Target, a DUF3006 domain-containing protein from Eubacteriales: MIYKVLDIIEPDFGCEGLPDGQVPMDDVVLLDEDNNKKVIKQGDMYLYQMDINVGDKVVIVDNKLKKA

Starting antibody Fv: VH: QVQLQESGPGLVKPSETLSLTCAVSGYSISSRHNWGWIRQPPGKGLEWIGSIYYSVITFYNPSLKSRVTISVDTSKNQFSLKLSSVTAADTAVYYCAGIPKHNRESSNWGQGTLVTVSS VL: QSVLTQPPSVSAAPGQKVTISCSGSSSNIGTYSVSWYQQLPGTAPKKLIYDNNKRPSGIPDRFSGSKSGTSATLGITGLQTGDEADYYCGTRDSNSTLVFGGGTKLEIK

Predicted complex (target, then binder):
């Protein structure tokens, strides 16, 4: 199933910034072909490495987003 | 409306540290934009200096990495650049910018500030 | 030398079209999305194209972008005298760094 990325919601760590030992995890808001929304957690730096952006078409493989 | 404004000395002596601050208004600096510095020597092209994510994760241009520090002061909604041991080759217009990560439509640059390295 | 190669200059008459090339490698253009920037004299760069071929709001459709393999192209049609500027391509490298082309000066005759 192909999804459209509607939003990538990064965590807010406030004034203290990223806690030691944590990896930023984003909530990725997806829209399926029937206009139903789904949210999946993905690593922020994983999304950056895969060049996944708002507006992209993606598929889910083993709980990971891939460009379609 | 996001606005960025560079500030700092326009003249720096060789071997000293170039120090610039970028004030961000209309937006929280700890939000999802990455922040960074880009420079342009007079009559030449753009050179990325470095970026900072989540106030602590930094990436630096390998050619400058040994001399560069980028940091964030969230209480002042500012981020900064320090470039140590400057030479005349570091004379440039310095821009601060928002470096979008996952929504690349947005682009926010400061107006730029000329820093001259001279005795 | 810049990591991304652009022609130093291009020229055309008002109303014509021009293309500006940007050549890179598999570690940058071949992997990551390309942006294009316009720099009018004395101003900061302005994004014209993001994600290879998308326009930010307010950029007219006479500006277009494309990418093939390790190369990218900016197209400008209906050239106006206000288009006289320097144009830069930019993208990421494989080590999470940003790289820019050397810039192309567009002259309108």

The site has an acidic patch around Glu10 and Asp44, a helix presenting Met45 and Tyr48, and loops carrying Phe13, Leu18 and Pro24 on one side and Asp51 to Val54 on the other. Binder residues are marked HC (heavy chain) or LC (light chain), and unmarked residues are the target's. Numbering is sequential along each chain rather than by an antibody scheme.

Every structure and effect here comes from computational prediction, not measurement. Each design is built on and compared with the current lead, initially the starting Fv.

## Design 1

Placing HC Ser30 to Ala, HC Arg32 to Val, LC Tyr32 to Phe and LC Arg92 to Glu in the current lead shifts predicted binding very unfavorably. No reliable pose emerges. The CDR-H1 mutations remove a hydroxyl near Asp12 and a salt bridge to Asp7. LC Tyr32 packs on Asp51 in the lead, and LC Arg92 pairs with it, so a glutamate there could turn attraction into repulsion.

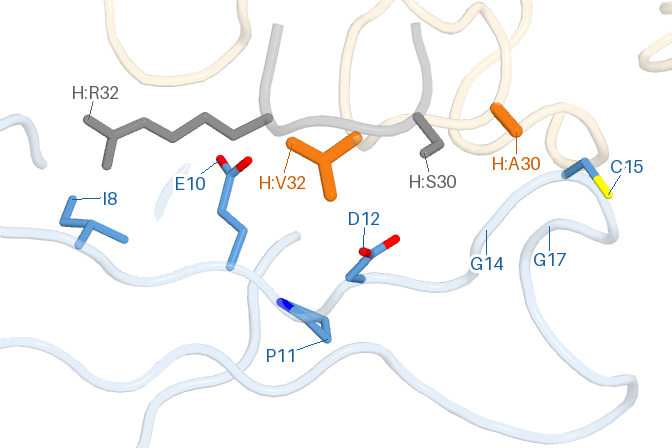
HC Ser30 to Ala and HC Arg32 to Val near Glu10, Asp12 and Gly14, with old side chains gray, new ones orange and target residues blue. The close-ups each come from a single predicted structure, whose polar contacts are dashed; the text follows the consensus of the predictions, so the two can differ.

## Design 2

Relative to the current lead, HC Arg32 to Thr, HC Tyr53 to Lys and HC His102 to Phe make the predicted interaction weaker. The pose is uncertain. In the lead, HC His102 of CDR-H3 sits among Ile8, Glu10 and Leu47 and hydrogen-bonds to Asp44, which a phenyl ring cannot do. The Asp7 salt bridge and the aromatic ring against Met45 and Tyr48 also go, so the cause is not isolated.

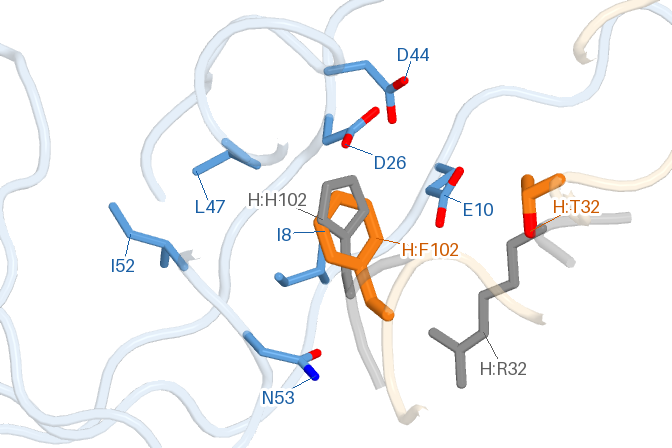
HC His102 to Phe and HC Arg32 to Thr, with Ile8, Glu10, Asp44 and Leu47.

## Design 3

With HC Arg32 to Lys, HC Tyr53 to Asp, HC Arg104 to Phe and LC Ser33 to Lys, predicted binding deteriorates sharply. The model cannot place the Fv confidently. HC position 32 stays positive, but an acid replaces the ring on Met45 and Tyr48. Asp51 also loses the side chains of HC Arg104 and LC Ser33, its salt-bridge and hydrogen-bond partners.

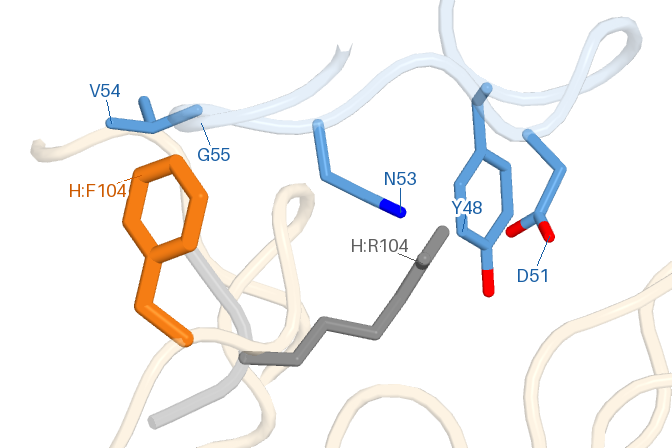
HC Arg104 to Phe, overlaid on the lead's pose, near Asp51 and Asn53.

## Design 4

This variant carries HC His102 to Val, LC Ser33 to Lys and LC Lys54 to Tyr, and is predicted to destabilize binding. It has no dependable pose. Valine cannot reproduce the histidine's hydrogen bond to Asp44, and lysine may be too long for the serine's place beside Asp51. LC Lys54, in CDR-L2, only grazes Val54 and Gly55 in the lead.

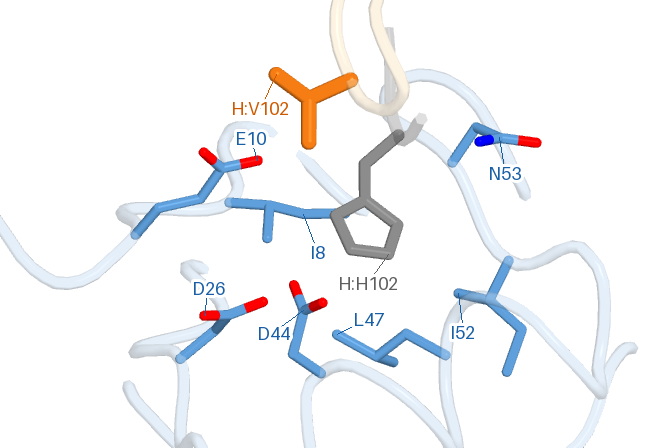
HC His102 to Val among Ile8, Glu10, Asp26, Asp44 and Leu47.

## Design 5

Introducing LC Arg92 to Leu keeps predicted affinity about the same, and the mutation is not retained. The CDR-L3 arginine packs on Tyr48, hydrogen-bonds to its backbone and forms a salt bridge with Asp51. Leucine keeps only the packing, and HC His102 loses touch with Tyr48. The arginine's polar contacts seem to add little net benefit, perhaps because water competes for them.

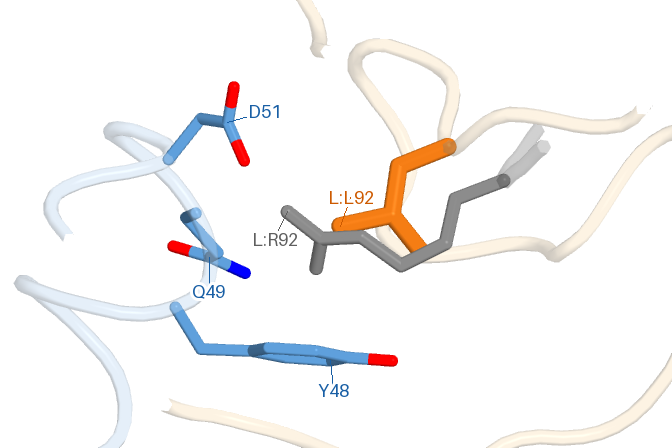
LC Arg92 to Leu beside Tyr48, Gln49 and Asp51.

## Design 6

In this model, LC Thr31 to Asn appears to leave the binder no better or worse at binding. The CDR-L1 threonine just brushes Asp51, and asparagine makes no lasting contact. Exchanging small polar residues at the rim apparently matters little, and the lead stands.

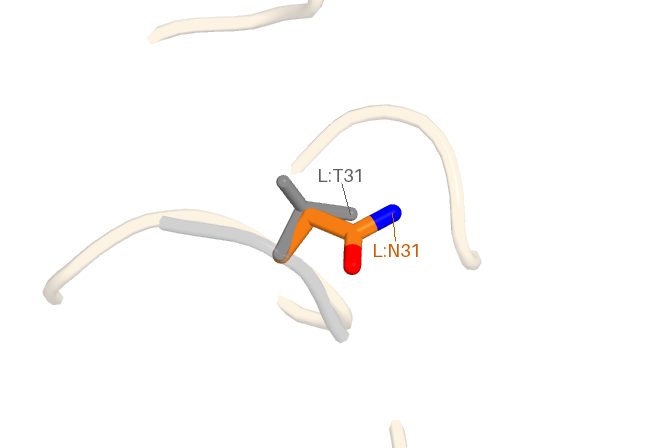
LC Thr31 to Asn, with no target residue close enough to draw.

## Design 7

HC Phe59 to Tyr, LC Tyr32 to Pro, LC Ser33 to Thr and LC Leu98 to Glu together shift predicted binding unfavorably. The pose is unresolved. HC Phe59 in CDR-H2 packs on Met45, where an added hydroxyl may be unhelpful. Proline could distort the CDR-L1 stretch that holds Asp51, while glutamate brings charge to a position skimming Tyr48.

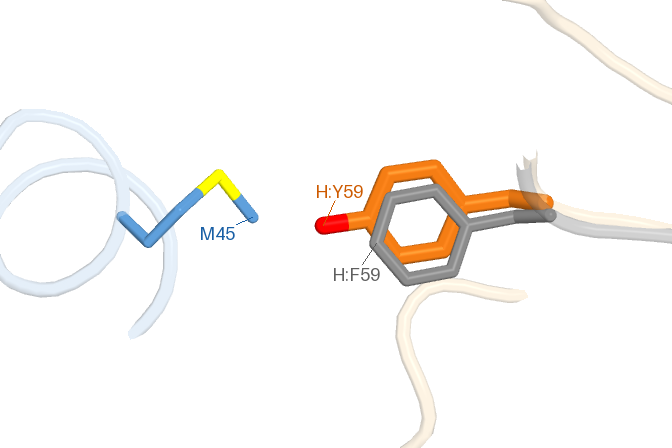
HC Phe59 to Tyr, overlaid on the lead's pose, beside Met45.

## Design 8

Compared with the current lead, HC Arg32 to Asn, HC Tyr54 to Leu, HC Arg104 to Asn and LC Asp51 to Ser weaken the modelled interaction. No trustworthy pose results. HC Tyr54 in CDR-H2 hydrogen-bonds to Glu10 and Asp44 and packs on Pro11, Phe13 and Pro24; leucine lacks both its hydroxyl and its ring. Both arginines give up salt bridges too. Removing LC Asp51 might ease repulsion from Asp56, but sacrifices its hydrogen bond to Asn53.

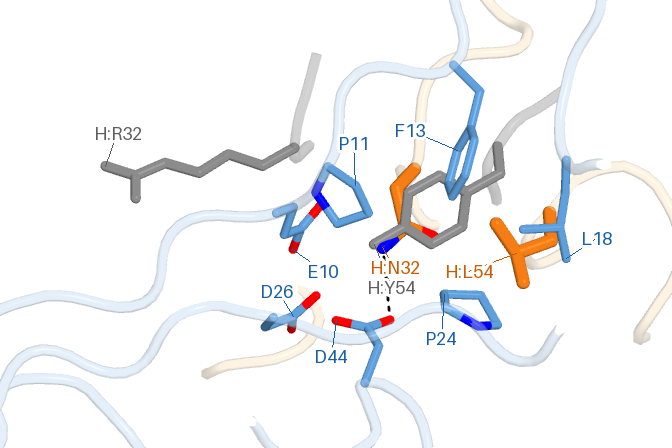
HC Tyr54 to Leu and HC Arg32 to Asn, with Glu10, Phe13, Pro24 and Asp44.

## Design 9

With HC Tyr54 to Arg, HC Lys101 to Arg, HC His102 to Phe and HC Arg104 to Ser, computed binding falls far below the current lead. The placement is unreliable. The first three positions all engage Glu10 and Asp44, and the fourth reaches Asp51 and Asn53. Arginine suits acids in principle, but this patch may need particular shapes as well as positive charge.

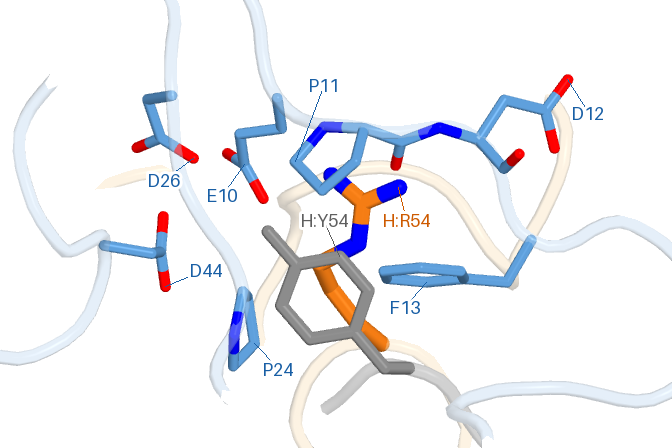
HC Tyr54 to Arg, overlaid on the lead's pose, near Glu10, Phe13 and Asp44.

## Design 10

The mutation here is HC Ser30 to Trp, and it is predicted to stabilize binding. Serine only skirts Asp12 and Gly14, whereas tryptophan packs on Gly14 and Cys15. Glycine leaves the backbone exposed, which plausibly gives the broad indole a flat surface to cover. Nearby, a hydrogen bond to Asp44 passes from HC Tyr54 to HC Tyr53. This design becomes the current lead.

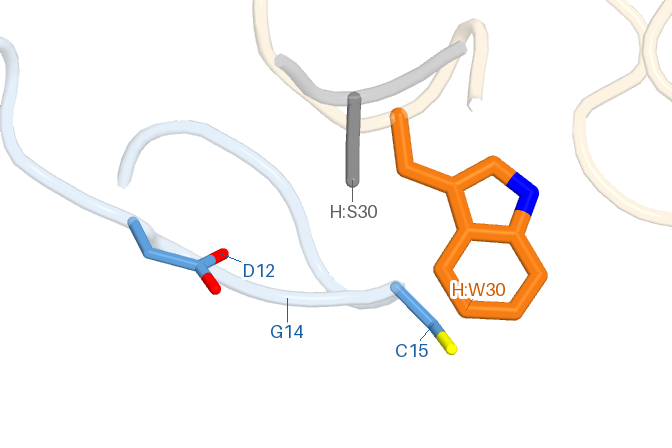
HC Ser30 to Trp beside Asp12, Gly14 and Cys15.

## Design 11

Introducing HC Ser31 to Leu, HC Arg104 to Met and LC Tyr32 to Ser raises predicted affinity. Methionine still packs on Asn53, though the hydrogen bond to it and the Asp51 salt bridge disappear. LC Ser32 stays against Asp51, and HC Leu31 grazes Asp12 where serine grazed Glu10.

Elsewhere, HC His102 leaves Tyr48 and gains hydrogen bonds to Asp26 and, through the backbone, Asn53, while LC Ser96 settles on Tyr48. This resettling may explain the gain, but no single mutation can be credited. All three carry forward in the new lead.

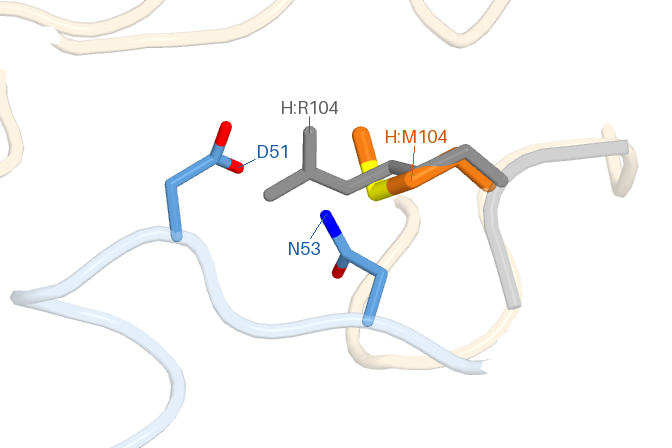
HC Arg104 to Met beside Asp51 and Asn53.

## Design 12

HC Tyr53 to Phe appears, in the model, to leave the binder worse at binding. The ring still packs on Met45 and Tyr48 but cannot hydrogen-bond to Tyr48. HC Asn103 gains packing on Val54, while HC Val56 loses Leu18, HC His102 loses Asp26 and HC Thr74 loses a hydrogen bond to the Cys15 backbone. In this background, the hydroxyl may help set the binding angle.

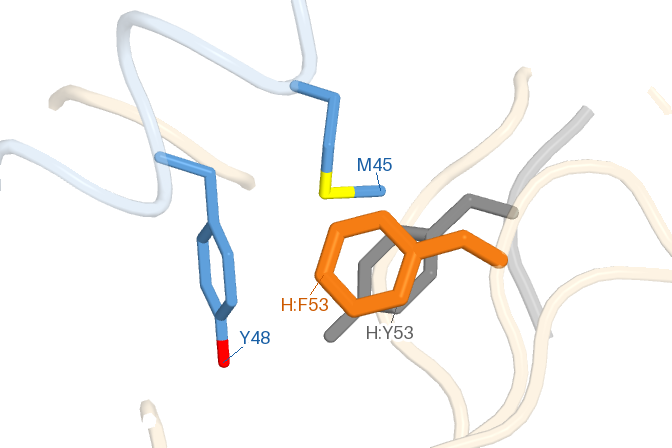
HC Tyr53 to Phe against Met45 and Tyr48.

## Design 13

Placed in the current lead, HC Trp30 to Tyr, HC Tyr54 to Lys and LC Leu98 to Phe shift predicted binding very unfavorably. The pose cannot be trusted. Tyrosine offers Gly14 and Cys15 a smaller ring. Lysine might pair with Glu10 or Asp44 but is a poor substitute for aromatic packing on Phe13, Leu18 and Pro24. LC Phe98 adds bulk at the edge of Tyr48.

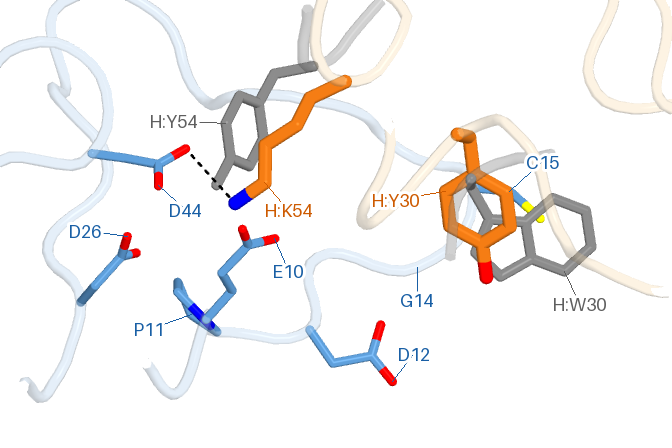
HC Tyr54 to Lys and HC Trp30 to Tyr, with Glu10, Gly14, Cys15 and Asp44.

## Design 14

Relative to the current lead, HC Trp30 to Ser, HC His33 to Tyr, LC Ser32 to Tyr and LC Ser96 to Lys make the predicted interaction much weaker. No clear pose is found. The first mutation removes the indole that helped in design 10. The others enlarge side chains already resting on Glu10, Asp51 and Tyr48, respectively, and could crowd them.

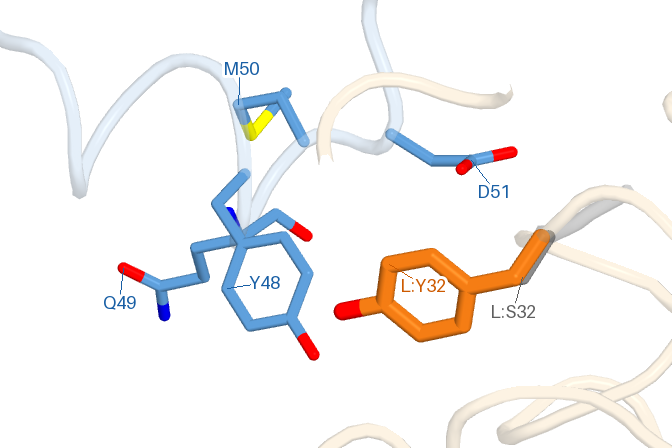
LC Ser32 to Tyr, overlaid on the lead's pose, near Tyr48, Met50 and Asp51.

## Design 15

With HC Tyr53 to Val, HC Lys101 to Leu and LC Lys54 to Arg, predicted binding deteriorates greatly. Valine has no steady hold on Met45 or Tyr48. Leucine keeps the lysine's packing on Tyr48 but forfeits its salt bridges to Glu10 and Asp44. Contacts with Phe13, Leu18 and Cys15 also slip.

LC Arg54 newly packs on Gly55 and hydrogen-bonds to its backbone, and HC Arg32 pairs with Glu10. These gains apparently cannot make up for losses at the center.

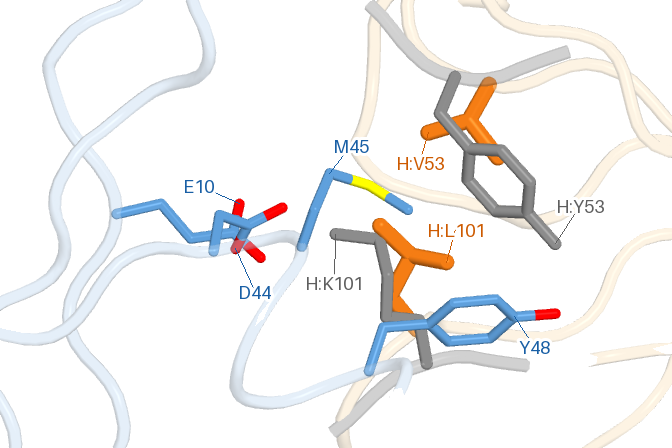
HC Lys101 to Leu and HC Tyr53 to Val, with Glu10, Asp44, Met45 and Tyr48.

## Design 16

This variant combines HC Trp30 to Ser, LC Arg92 to His and LC Ser96 to Thr, and is predicted to be strongly destabilizing for binding. Its pose is indeterminate. Both LC mutations alter residues on Tyr48, and histidine is unlikely to preserve the Asp51 salt bridge. Since design 5 tolerates losing that bridge, the missing tryptophan is a likelier suspect, though it is not isolated here.

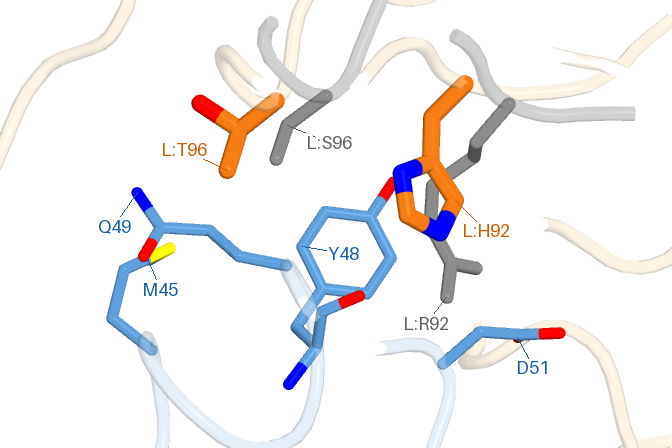
LC Arg92 to His and LC Ser96 to Thr near Tyr48 and Asp51.

## Design 17

Introducing HC Arg32 to Lys, HC Tyr53 to Phe, LC Thr31 to Trp and LC Leu98 to Pro raises predicted affinity. Where threonine only brushes Asp51 and Lys67, LC Trp31 packs on Met50 and hydrogen-bonds to the Gln49 backbone. HC Lys32 lightly touches Glu10, whereas arginine has no stable contact in the lead. LC Pro98 gives up a marginal contact with Tyr48.

HC Phe53 keeps its packing but loses the Tyr48 hydrogen bond. That mutation hurts alone in design 12, so its companions seem to offset or change its effect. The tryptophan is a plausible but unproven contributor. All four enter the new lead.

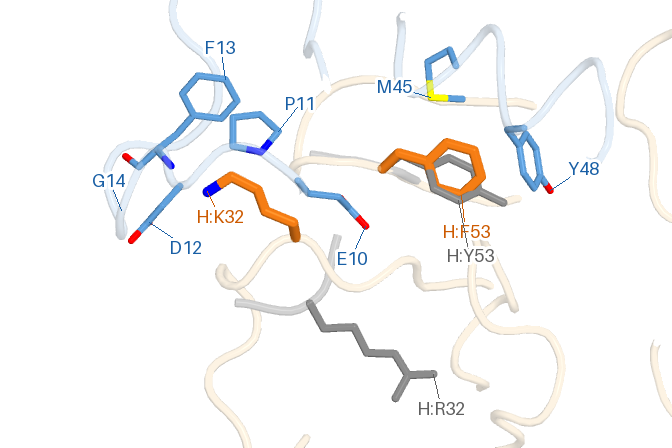
HC Tyr53 to Phe and HC Arg32 to Lys, with Glu10, Met45 and Tyr48.

## Design 18

In this model, HC Lys32 to Ala appears to leave the binder far worse at binding. Losing a faint contact with Glu10 does not by itself explain so large a drop. HC Tyr54 also loses its Glu10 hydrogen bond and Phe13 packing while moving onto Met45, and HC Val56 leaves Leu18. New contacts with Gly17 and Asn53 do not compensate. The lysine may steady this region through its length or its charge near the acidic loop.

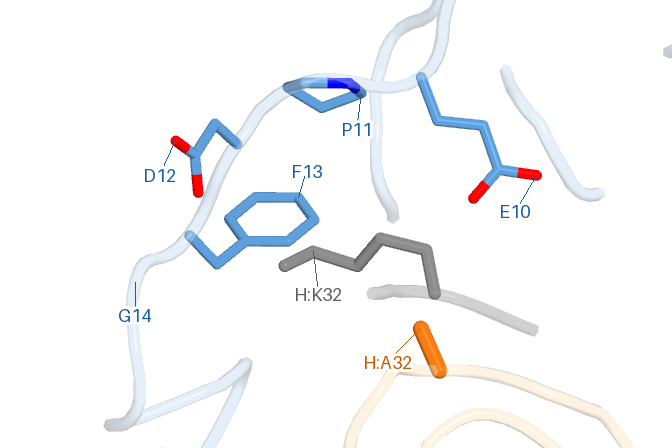
HC Lys32 to Ala near Glu10, Asp12 and Phe13.

## The resulting binder

Design 17 is the best overall, with a confidently modelled interface and far better predicted binding than the start. It carries HC Ser30 to Trp, HC Ser31 to Leu, HC Arg32 to Lys, HC Tyr53 to Phe, HC Arg104 to Met, LC Thr31 to Trp, LC Tyr32 to Ser and LC Leu98 to Pro.

Final sequence: VH: QVQLQESGPGLVKPSETLSLTCAVSGYSIWLKHNWGWIRQPPGKGLEWIGSIFYSVITFYNPSLKSRVTISVDTSKNQFSLKLSSVTAADTAVYYCAGIPKHNMESSNWGQGTLVTVSS VL: QSVLTQPPSVSAAPGQKVTISCSGSSSNIGWSSVSWYQQLPGTAPKKLIYDNNKRPSGIPDRFSGSKSGTSATLGITGLQTGDEADYYCGTRDSNSTPVFGGGTKLEIK

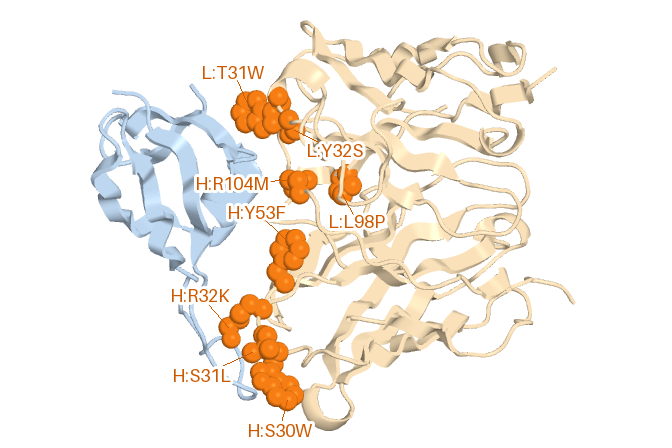
The final complex, with the target pale blue, the binder pale orange and side chains that differ from the start as orange spheres.

## What the target wants

The predictions favor meeting Glu10 and Asp44 with the charge of HC Lys101 and the hydrogen bonding of HC Tyr54 and HC His102. Every design altering these residues fares worse, though always with other mutations present. They also favor aromatic rings at HC 53 and HC 59 against the Met45 and Tyr48 helix, and nonpolar residues at HC 56 and HC 57 against Leu18.

At the rim, tryptophan at HC 30 over Gly14 and Cys15 is the clearest single gain. Tryptophan at LC 31 against Met50 belongs to a favorable combination. Asp51 is served by small polar residues at LC 32 and LC 33, and each of its arginine salt bridges appears individually dispensable.

The predictions argue against stripping the long, positive side chain from HC 32, removing the HC 53 hydroxyl on its own, or trading contacts at the acidic center for new ones at the edge.